Sequence changes in an antibody Fv against an Intestinimonas helix-turn-helix protein

The target was a helix-turn-helix domain-containing protein from Intestinimonas.

Target sequence (residues cited without a prefix): MSEGFLERLKRLRKARKLSQERLAEAIGISYSAYRRYESGERDMPLTVAVRLADLFQVSLDELAGRKG

Starting Fv (heavy chain H: and light chain L:, each numbered sequentially): VH: QVQLVESGGGVVQPGRSLRLSCAASGFTFSDYGMHWVRQTPDRGLEWVAIIDANADDDFYADSVKGRFTISRDNYKNTLYLQMNSLRAEDTAVYFCARTLRGIPGVLTIGYWGQGTLVTVSS VL: DIQMTQSPSTLSASVGDRVTITCRASQSVLIFLAWYQQKPGKAPKLLIYKASNLQTGVPSRFSGSGSGTEFTLTISGLQPDDFVTYYCLQDLLGYTFGQGTKVEIK

This is the structural model for those sequences.
Amino acid sequence: MSEGFLERLKRLRKARKLSQERLAEAIGISYSAYRRYESGERDMPLTVAVRLADLFQVSLDELAGRKG
Amino acid sequence: QVQLVESGGGVVQPGRSLRLSCAASGFTFSDYGMHWVRQTPDRGLEWVAIIDANADDDFYADSVKGRFTISRDNYKNTLYLQMNSLRAEDTAVYFCARTLRGIPGVLTIGYWGQGTLVTVSS
Amino acid sequence: DIQMTQSPSTLSASVGDRVTITCRASQSVLIFLAWYQQKPGKAPKLLIYKASNLQTGVPSRFSGSGSGTEFTLTISGLQPDDFVTYYCLQDLLGYTFGQGTKVEIK
Repeated sequence: MSEGFLERLKRLRKARKLSQERLAEAIGISYSAYRRYESGERDMPLTVAVRLADLFQVSLDELAGRKG
Repeated sequence: QVQLVESGGGVVQPGRSLRLSCAASGFTFSDYGMHWVRQTPDRGLEWVAIIDANADDDFYADSVKGRFTISRDNYKNTLYLQMNSLRAEDTAVYFCARTLRGIPGVLTIGYWGQGTLVTVSS
Repeated sequence: DIQMTQSPSTLSASVGDRVTITCRASQSVLIFLAWYQQKPGKAPKLLIYKASNLQTGVPSRFSGSGSGTEFTLTISGLQPDDFVTYYCLQDLLGYTFGQGTKVEIK
């Protein structure tokens, strides 16, 4: 995942006052897994990106930084 | 047993600053998220701030953002609230609080101190 | 910002009654709602977390239900110590307490 994507993800999470641990719990993955996705240590699966878009109530395009 | 003891409350004039402390014992402090919550008779409970276990994230209520700073010292097992530019509406009992569980956790506020009174009046 | 509307503000009941307190959120908080009891001069005490999970040491007469925007705390068979104040808290999107419900003896 690009640095731009990870920065956008972090911004969206913090704007909603979500800790990494709360967000992981809300989308049904481990805290350890979410930390690795947000830090860039592991590429995020599409299924996780969809759950994040749903939680944030944004489109997948907006989460990914695509103009639409 | 979890113990949270707040201190540093008192009477201050508007525009001044005050620093609250919360001494924690009975658990591994560095494993838990910590909160400040305040209460008045007329407004009830109002969440003020959280700092996570790793101090990577802190969040504030809009009413205090830019004026208050939450911090922690994991070596001293102490939580802090630096309150700047105090206003009359900041008058409240301030509670230190801990999340119910650590990592991986239930982040609900689980345990509370007994509170310290802050009075902002001229 | 999430607003939490707790009802009723005051509830009159007798020992042994079943009572229900409601919290409504301005938008979905999924299951991330907690209930607290507060006795006069004391700190709040956690009763229910994540909508329906009973905290250790809390009597089974307390139960919680709901998801999304509407949640209830039910007390089955009120005891003398239960005539105190109750608060809900949403903790998904920031942290927002309800205004509280005082349970009074009739």

All structures and outcomes were predicted computationally, and none was measured in an experiment.

Step 1. Predicted binding strength for H:F59A, in CDR-H2, was lower than for the starting design, which remained the reference. H:Phe59 had lain against Lys14, Lys17, Leu18 and Ser19, whereas alanine reached only Lys17. A new salt bridge from L:Asp1 to Lys17 apparently could not make up for the ring's broad packing surface.

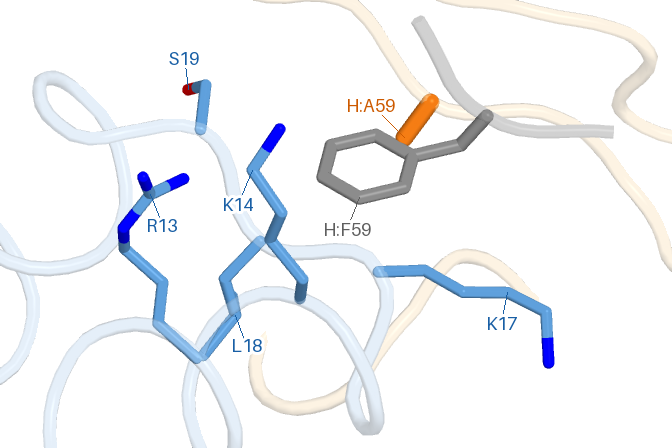
H:F59A near Lys14, Lys17, Leu18 and Ser19, with the old side chain gray, the new one orange and target residues blue. Dashes in these pictures mark polar contacts in a single prediction; the discussion ignores those that don't recur across predictions.

Step 2. In the model, L:L93T with L:G94Y, both in CDR-L3, appeared to compromise binding. The original residues had only grazed Arg16 and, in the glycine's case, Lys17. The variant could not be placed reliably on the target, so its contacts offered no explanation, and the pair was dropped.

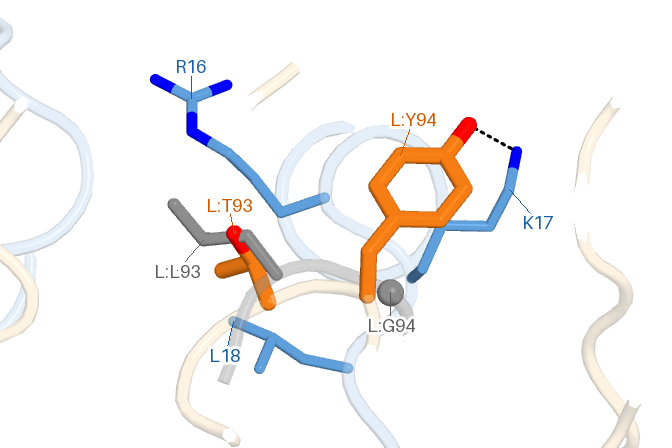
L:L93T and L:G94Y near Arg16, Lys17 and Leu18.

Step 3. Comparing L:D91E, in CDR-L3, with the reference gave the predicted advantage to the variant. Like aspartate, glutamate held Arg22 through a salt bridge and a backbone hydrogen bond. The contacts did not explain the gain, though the longer side chain may have met the arginine's positive charge with better geometry. This variant became the reference.

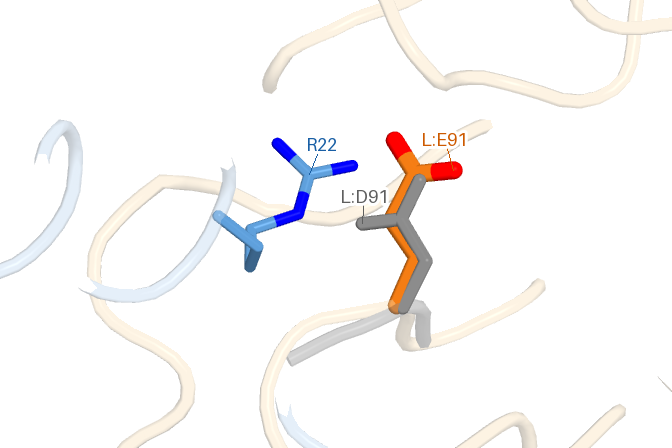
L:D91E beside Arg22.

Step 4. Modelled binding with H:D57W, in CDR-H2, worsened. Tryptophan rested on Ser19 but gave up the aspartate's salt bridges to Arg13 and Lys14, and H:Leu107 lost contact with Glu21. This basic patch seemed to prefer a negative charge to aromatic bulk, and the aspartate stayed.

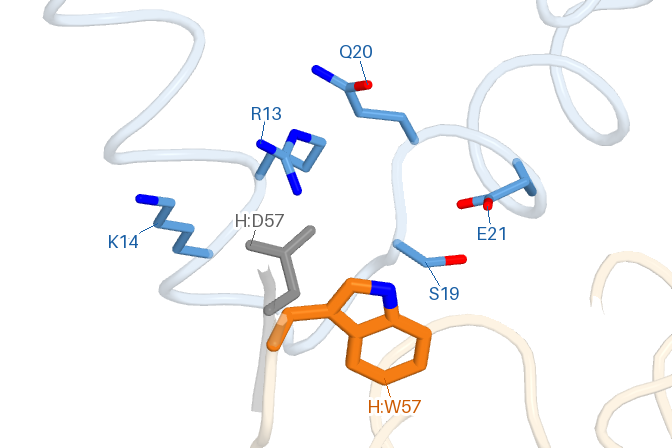
H:D57W near Arg13, Lys14, Ser19 and Glu21.

Step 5. In predicted binding, the CDR-H3 variant H:L107Y was severely impaired. Leucine had packed against Glu21 and Arg22, while tyrosine yielded no dependable binding mode. The larger, rigid ring may not have fitted there, and the change was discarded.

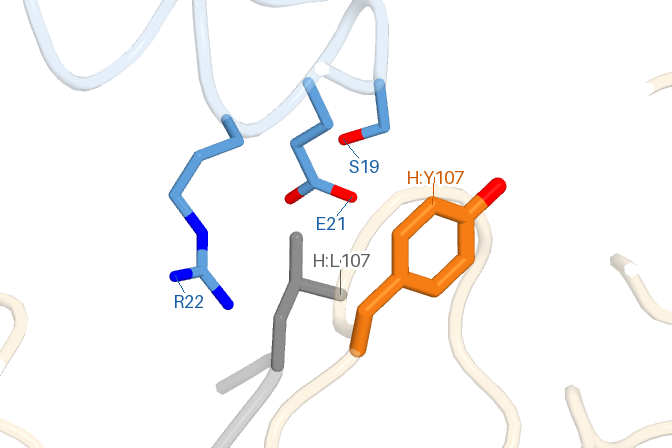
H:L107Y near Ser19, Glu21 and Arg22.

Step 6. If tested, H:L107M with the CDR-L1 change L:L30Y would be expected to fall behind the reference. Methionine kept the contact with Arg22 but not Glu21, L:Tyr30 lay on Leu55 where leucine had met Ala26, and L:Leu92 lost its packing against Arg22. Looser packing around Glu21 and Arg22 was a plausible cause, but neither change was isolated, and neither was kept.

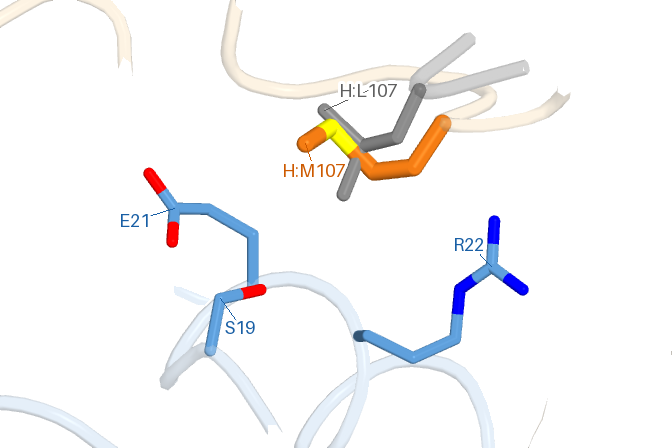
H:L107M near Ser19, Glu21 and Arg22.

Step 7. Computed binding strength for H:D57E with the CDR-L3 change L:L92Y was far lower than for the reference. H:Glu57 retained the salt bridge to Arg13 but not Lys14, and L:Tyr92 retained packing against Leu55 but not Arg22. This step alone could not show which loss mattered, and the reference stood.

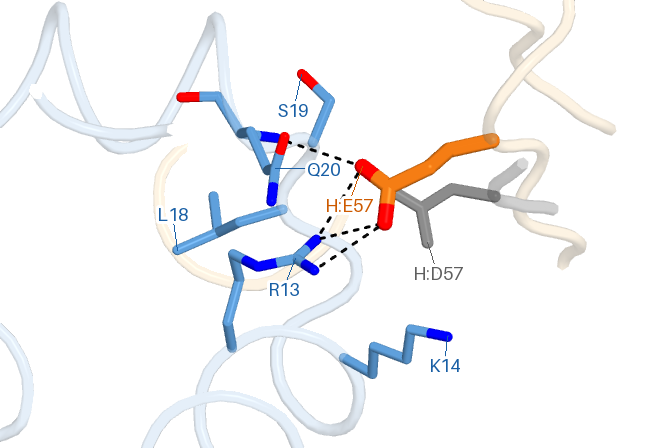
H:D57E near Arg13, Lys14, Leu18 and Ser19.

Step 8. According to the prediction, H:L107F with the CDR-L1 change L:F32L greatly compromised binding. In the reference, H:Leu107 covered Glu21 and Arg22, and L:Phe32 spanned Arg22, Glu25 and Ala26. The variant had no trustworthy placement and was set aside. Exchanging ring and branched side chains may have spoiled the fit to this helix at either position.

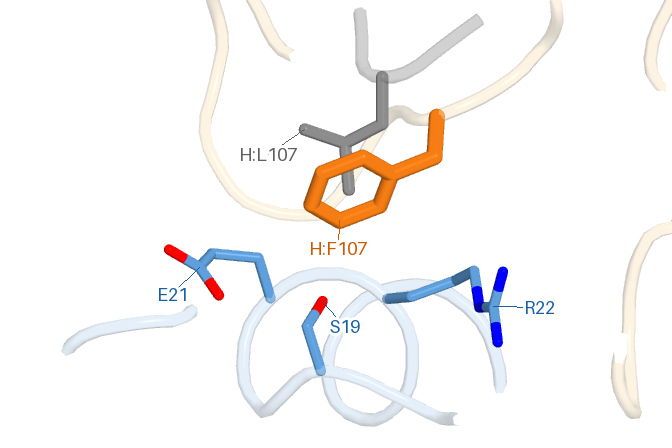
H:L107F near Ser19, Glu21 and Arg22.

Step 9. Between L:Q27T, in CDR-L1, and the reference, predicted binding was a tie. Glutamine and threonine each only brushed Gln57, suggesting a peripheral position with little influence. The change was not adopted.

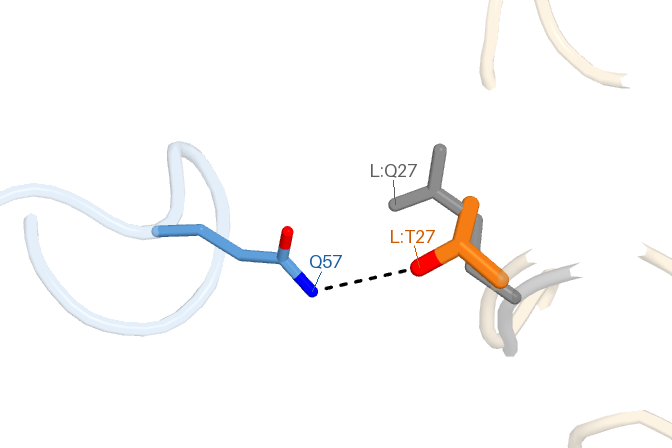
L:Q27T beside Gln57.

Step 10. Predicted binding with the CDR-H3 change H:T108V and L:F32V worsened sharply. No reliable complex emerged, and both were dropped. H:Thr108 had made only marginal contact with Arg22, so removing the well-packed L:Phe32 ring, as in step 8, was the likelier cause, although that change was not examined alone.

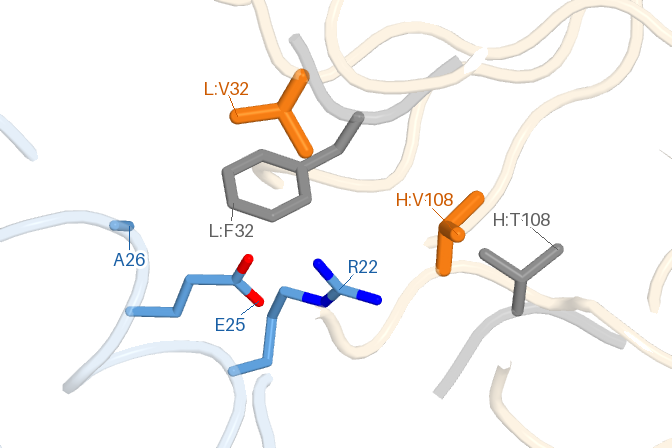
L:F32V and H:T108V near Arg22, Glu25 and Ala26.

Step 11. In modelled binding, the variant combining H:D57E with the CDR-H3 change H:I103S was improved. H:Glu57 again paired with Arg13 and let go of Lys14. H:Ser103 exchanged the isoleucine's packing against Tyr31 for a hydrogen bond to Glu21, whose carboxylate is a natural partner for a hydroxyl. That bond may have helped, but this step did not separate the changes. Both entered the reference.

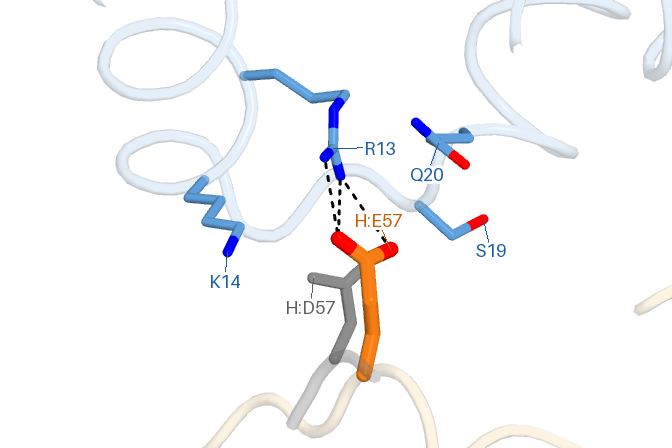
H:D57E near Arg13, Lys14, Ser19 and Gln20.

Step 12. In a test, H:N54D, in CDR-H2, would be expected to come out level with the reference. H:Asn54 no longer held its initial hydrogen bond to Tyr31, and aspartate likewise found no stable partner. H:Glu57 gained a salt bridge to Lys14 and L:Glu91 packed against Arg22, without evident benefit. Asparagine was retained.

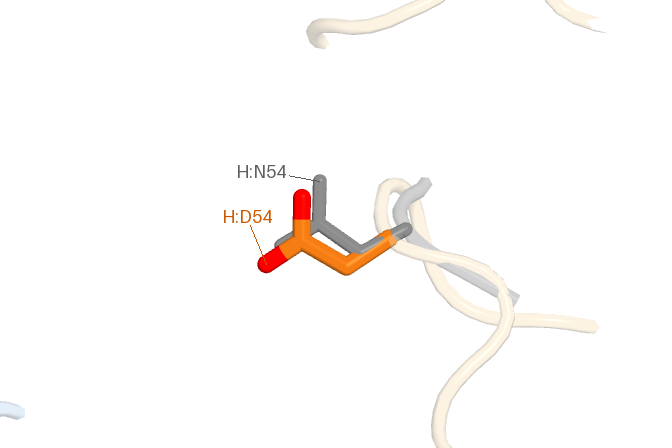
H:N54D, with no target residue close enough to be drawn.

Step 13. Predicted binding strength for H:G105S with H:L107I, both in CDR-H3, was lower than for the reference. Serine lost the glycine's backbone hydrogen bond to Glu21, and isoleucine touched Arg22 but no longer Glu21. The H:Ser103 bond to Glu21 and the L:Asp1 salt bridge to Lys17 also disappeared. Together the changes seemed to loosen the loop's hold on Glu21, and they were rejected.

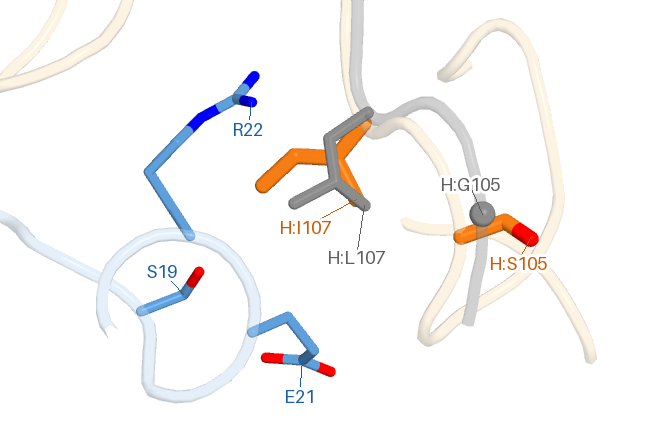
H:L107I and H:G105S near Ser19, Glu21 and Arg22.

Step 14. In the calculation, L:L93M, in CDR-L3, appeared to boost binding. Leucine had packed against Arg16 alone, whereas methionine also reached Leu18 and Leu55, and neighboring L:Gly94 gained a backbone-to-backbone hydrogen bond with Lys17. The longer, flexible side chain probably suited a hydrophobic patch beyond the reach of branched leucine. The variant became the reference.

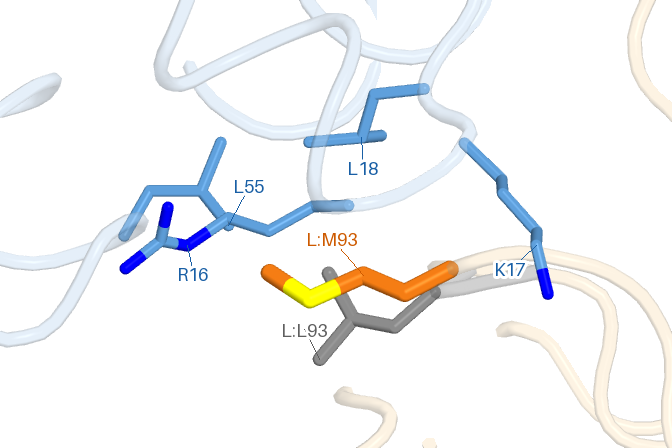
L:L93M near Arg16, Lys17, Leu18 and Leu55.

Step 15. Setting H:F59Y against the reference produced a tie in computed binding. Tyrosine still packed against Lys14, Lys17 and Leu18 and added hydrogen bonds to Arg13 and the Leu18 backbone, while the Ser19 contact passed to H:Glu57. The new bonds may only have repaid the cost of removing water from the hydroxyl. Phenylalanine stayed.

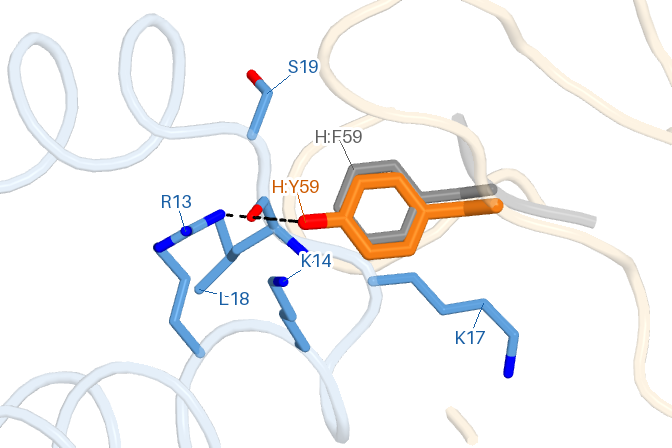
H:F59Y near Arg13, Lys14, Lys17, Leu18 and Ser19.

Step 16. Modelled binding with H:G105E held steady. The backbone hydrogen bond to Glu21 was lost, and glutamate merely skimmed Glu25. New packing of H:Pro104 against Glu21 and a salt bridge from H:Glu57 to Lys14 may have compensated. The change was not carried forward.

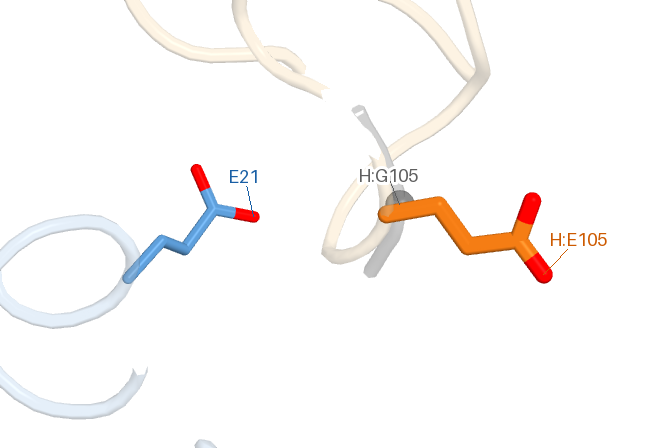
H:G105E beside Glu21.

Step 17. In predicted binding, the reversion H:E57D was essentially unchanged, and glutamate was kept. Aspartate bridged to Lys14 as well as Arg13, and H:Asn54 regained its hydrogen bond to Tyr31. Either acid thus seemed adequate, pointing to H:I103S as the source of the gain in step 11 and L:L92Y as the source of the loss in step 7, although the surrounding sequences differed.

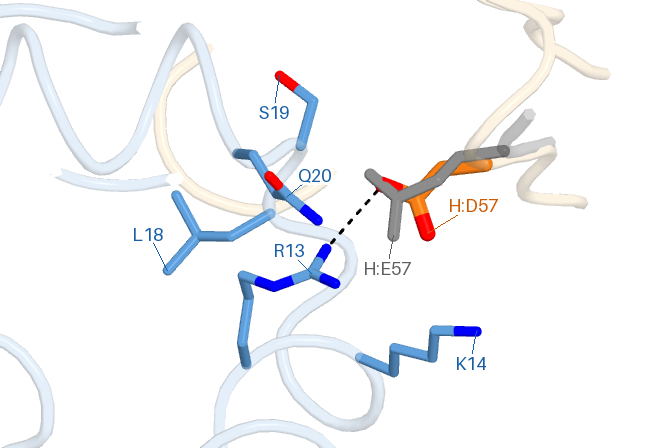
H:E57D near Arg13, Lys14, Leu18 and Ser19.

Step 18. If tested, L:E91I would be expected to finish far behind the reference. Isoleucine preserved the backbone hydrogen bond to Arg22 and packed against it, but could not form the salt bridge. Charge pairing, which both aspartate and glutamate had supplied, appeared to be the main contribution of this position. Glutamate was retained.

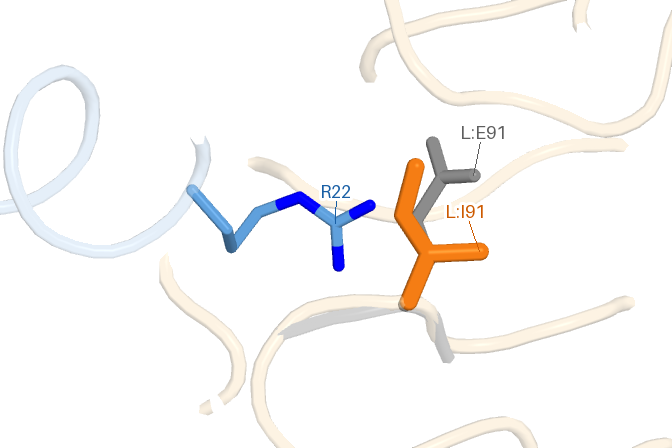
L:E91I beside Arg22.

The best design was the reference established in step 14, carrying H:D57E, H:I103S, L:D91E and L:L93M. It was predicted to bind far better than the starting Fv, and its interface was modelled with confidence.

Final sequence: VH: QVQLVESGGGVVQPGRSLRLSCAASGFTFSDYGMHWVRQTPDRGLEWVAIIDANADEDFYADSVKGRFTISRDNYKNTLYLQMNSLRAEDTAVYFCARTLRGSPGVLTIGYWGQGTLVTVSS VL: DIQMTQSPSTLSASVGDRVTITCRASQSVLIFLAWYQQKPGKAPKLLIYKASNLQTGVPSRFSGSGSGTEFTLTISGLQPDDFVTYYCLQELMGYTFGQGTKVEIK

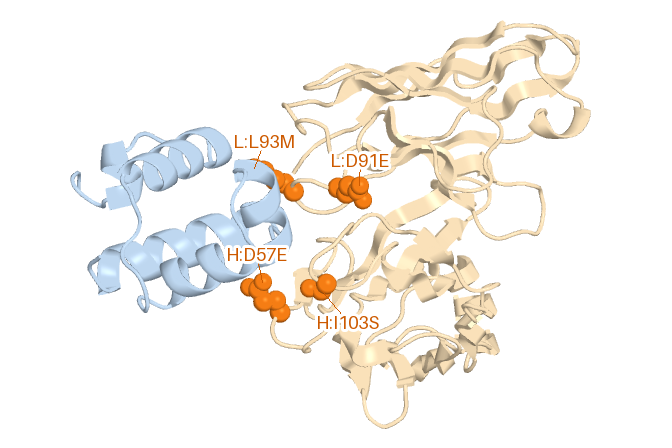
The final complex, with the target pale blue, the binder pale orange and side chains that differ from the start as orange spheres.

Overall, the predictions favored acidic side chains facing the target's basic residues. The clearest case was L:Glu91 against Arg22, where glutamate surpassed aspartate and isoleucine fared far worse. H:Glu57, facing Arg13, could be either acid. Salt bridges from H:Asp62 and L:Asp1 to Lys17, and from L:Lys50 to Glu25, completed the charge pairing but were never varied.

The predictions also favored an aromatic ring at H:Phe59 over Lys14, Lys17 and Leu18, with tyrosine serving equally, and a long, flexible hydrophobic side chain at L:Met93 reaching Leu18 and Leu55. Along the helix from Glu21 to Ala26, they favored keeping H:Leu107 and, on evidence from paired changes, keeping L:Phe32 and L:Leu92 and placing a small hydrogen-bond donor at H:Ser103. They disfavored replacing the interface acids with hydrophobic residues, removing the packed rings, putting an aromatic residue in place of H:Leu107, and stripping CDR-H3 of its contacts with Glu21. Extra hydrogen bonds or salt bridges did not by themselves ensure better predicted binding.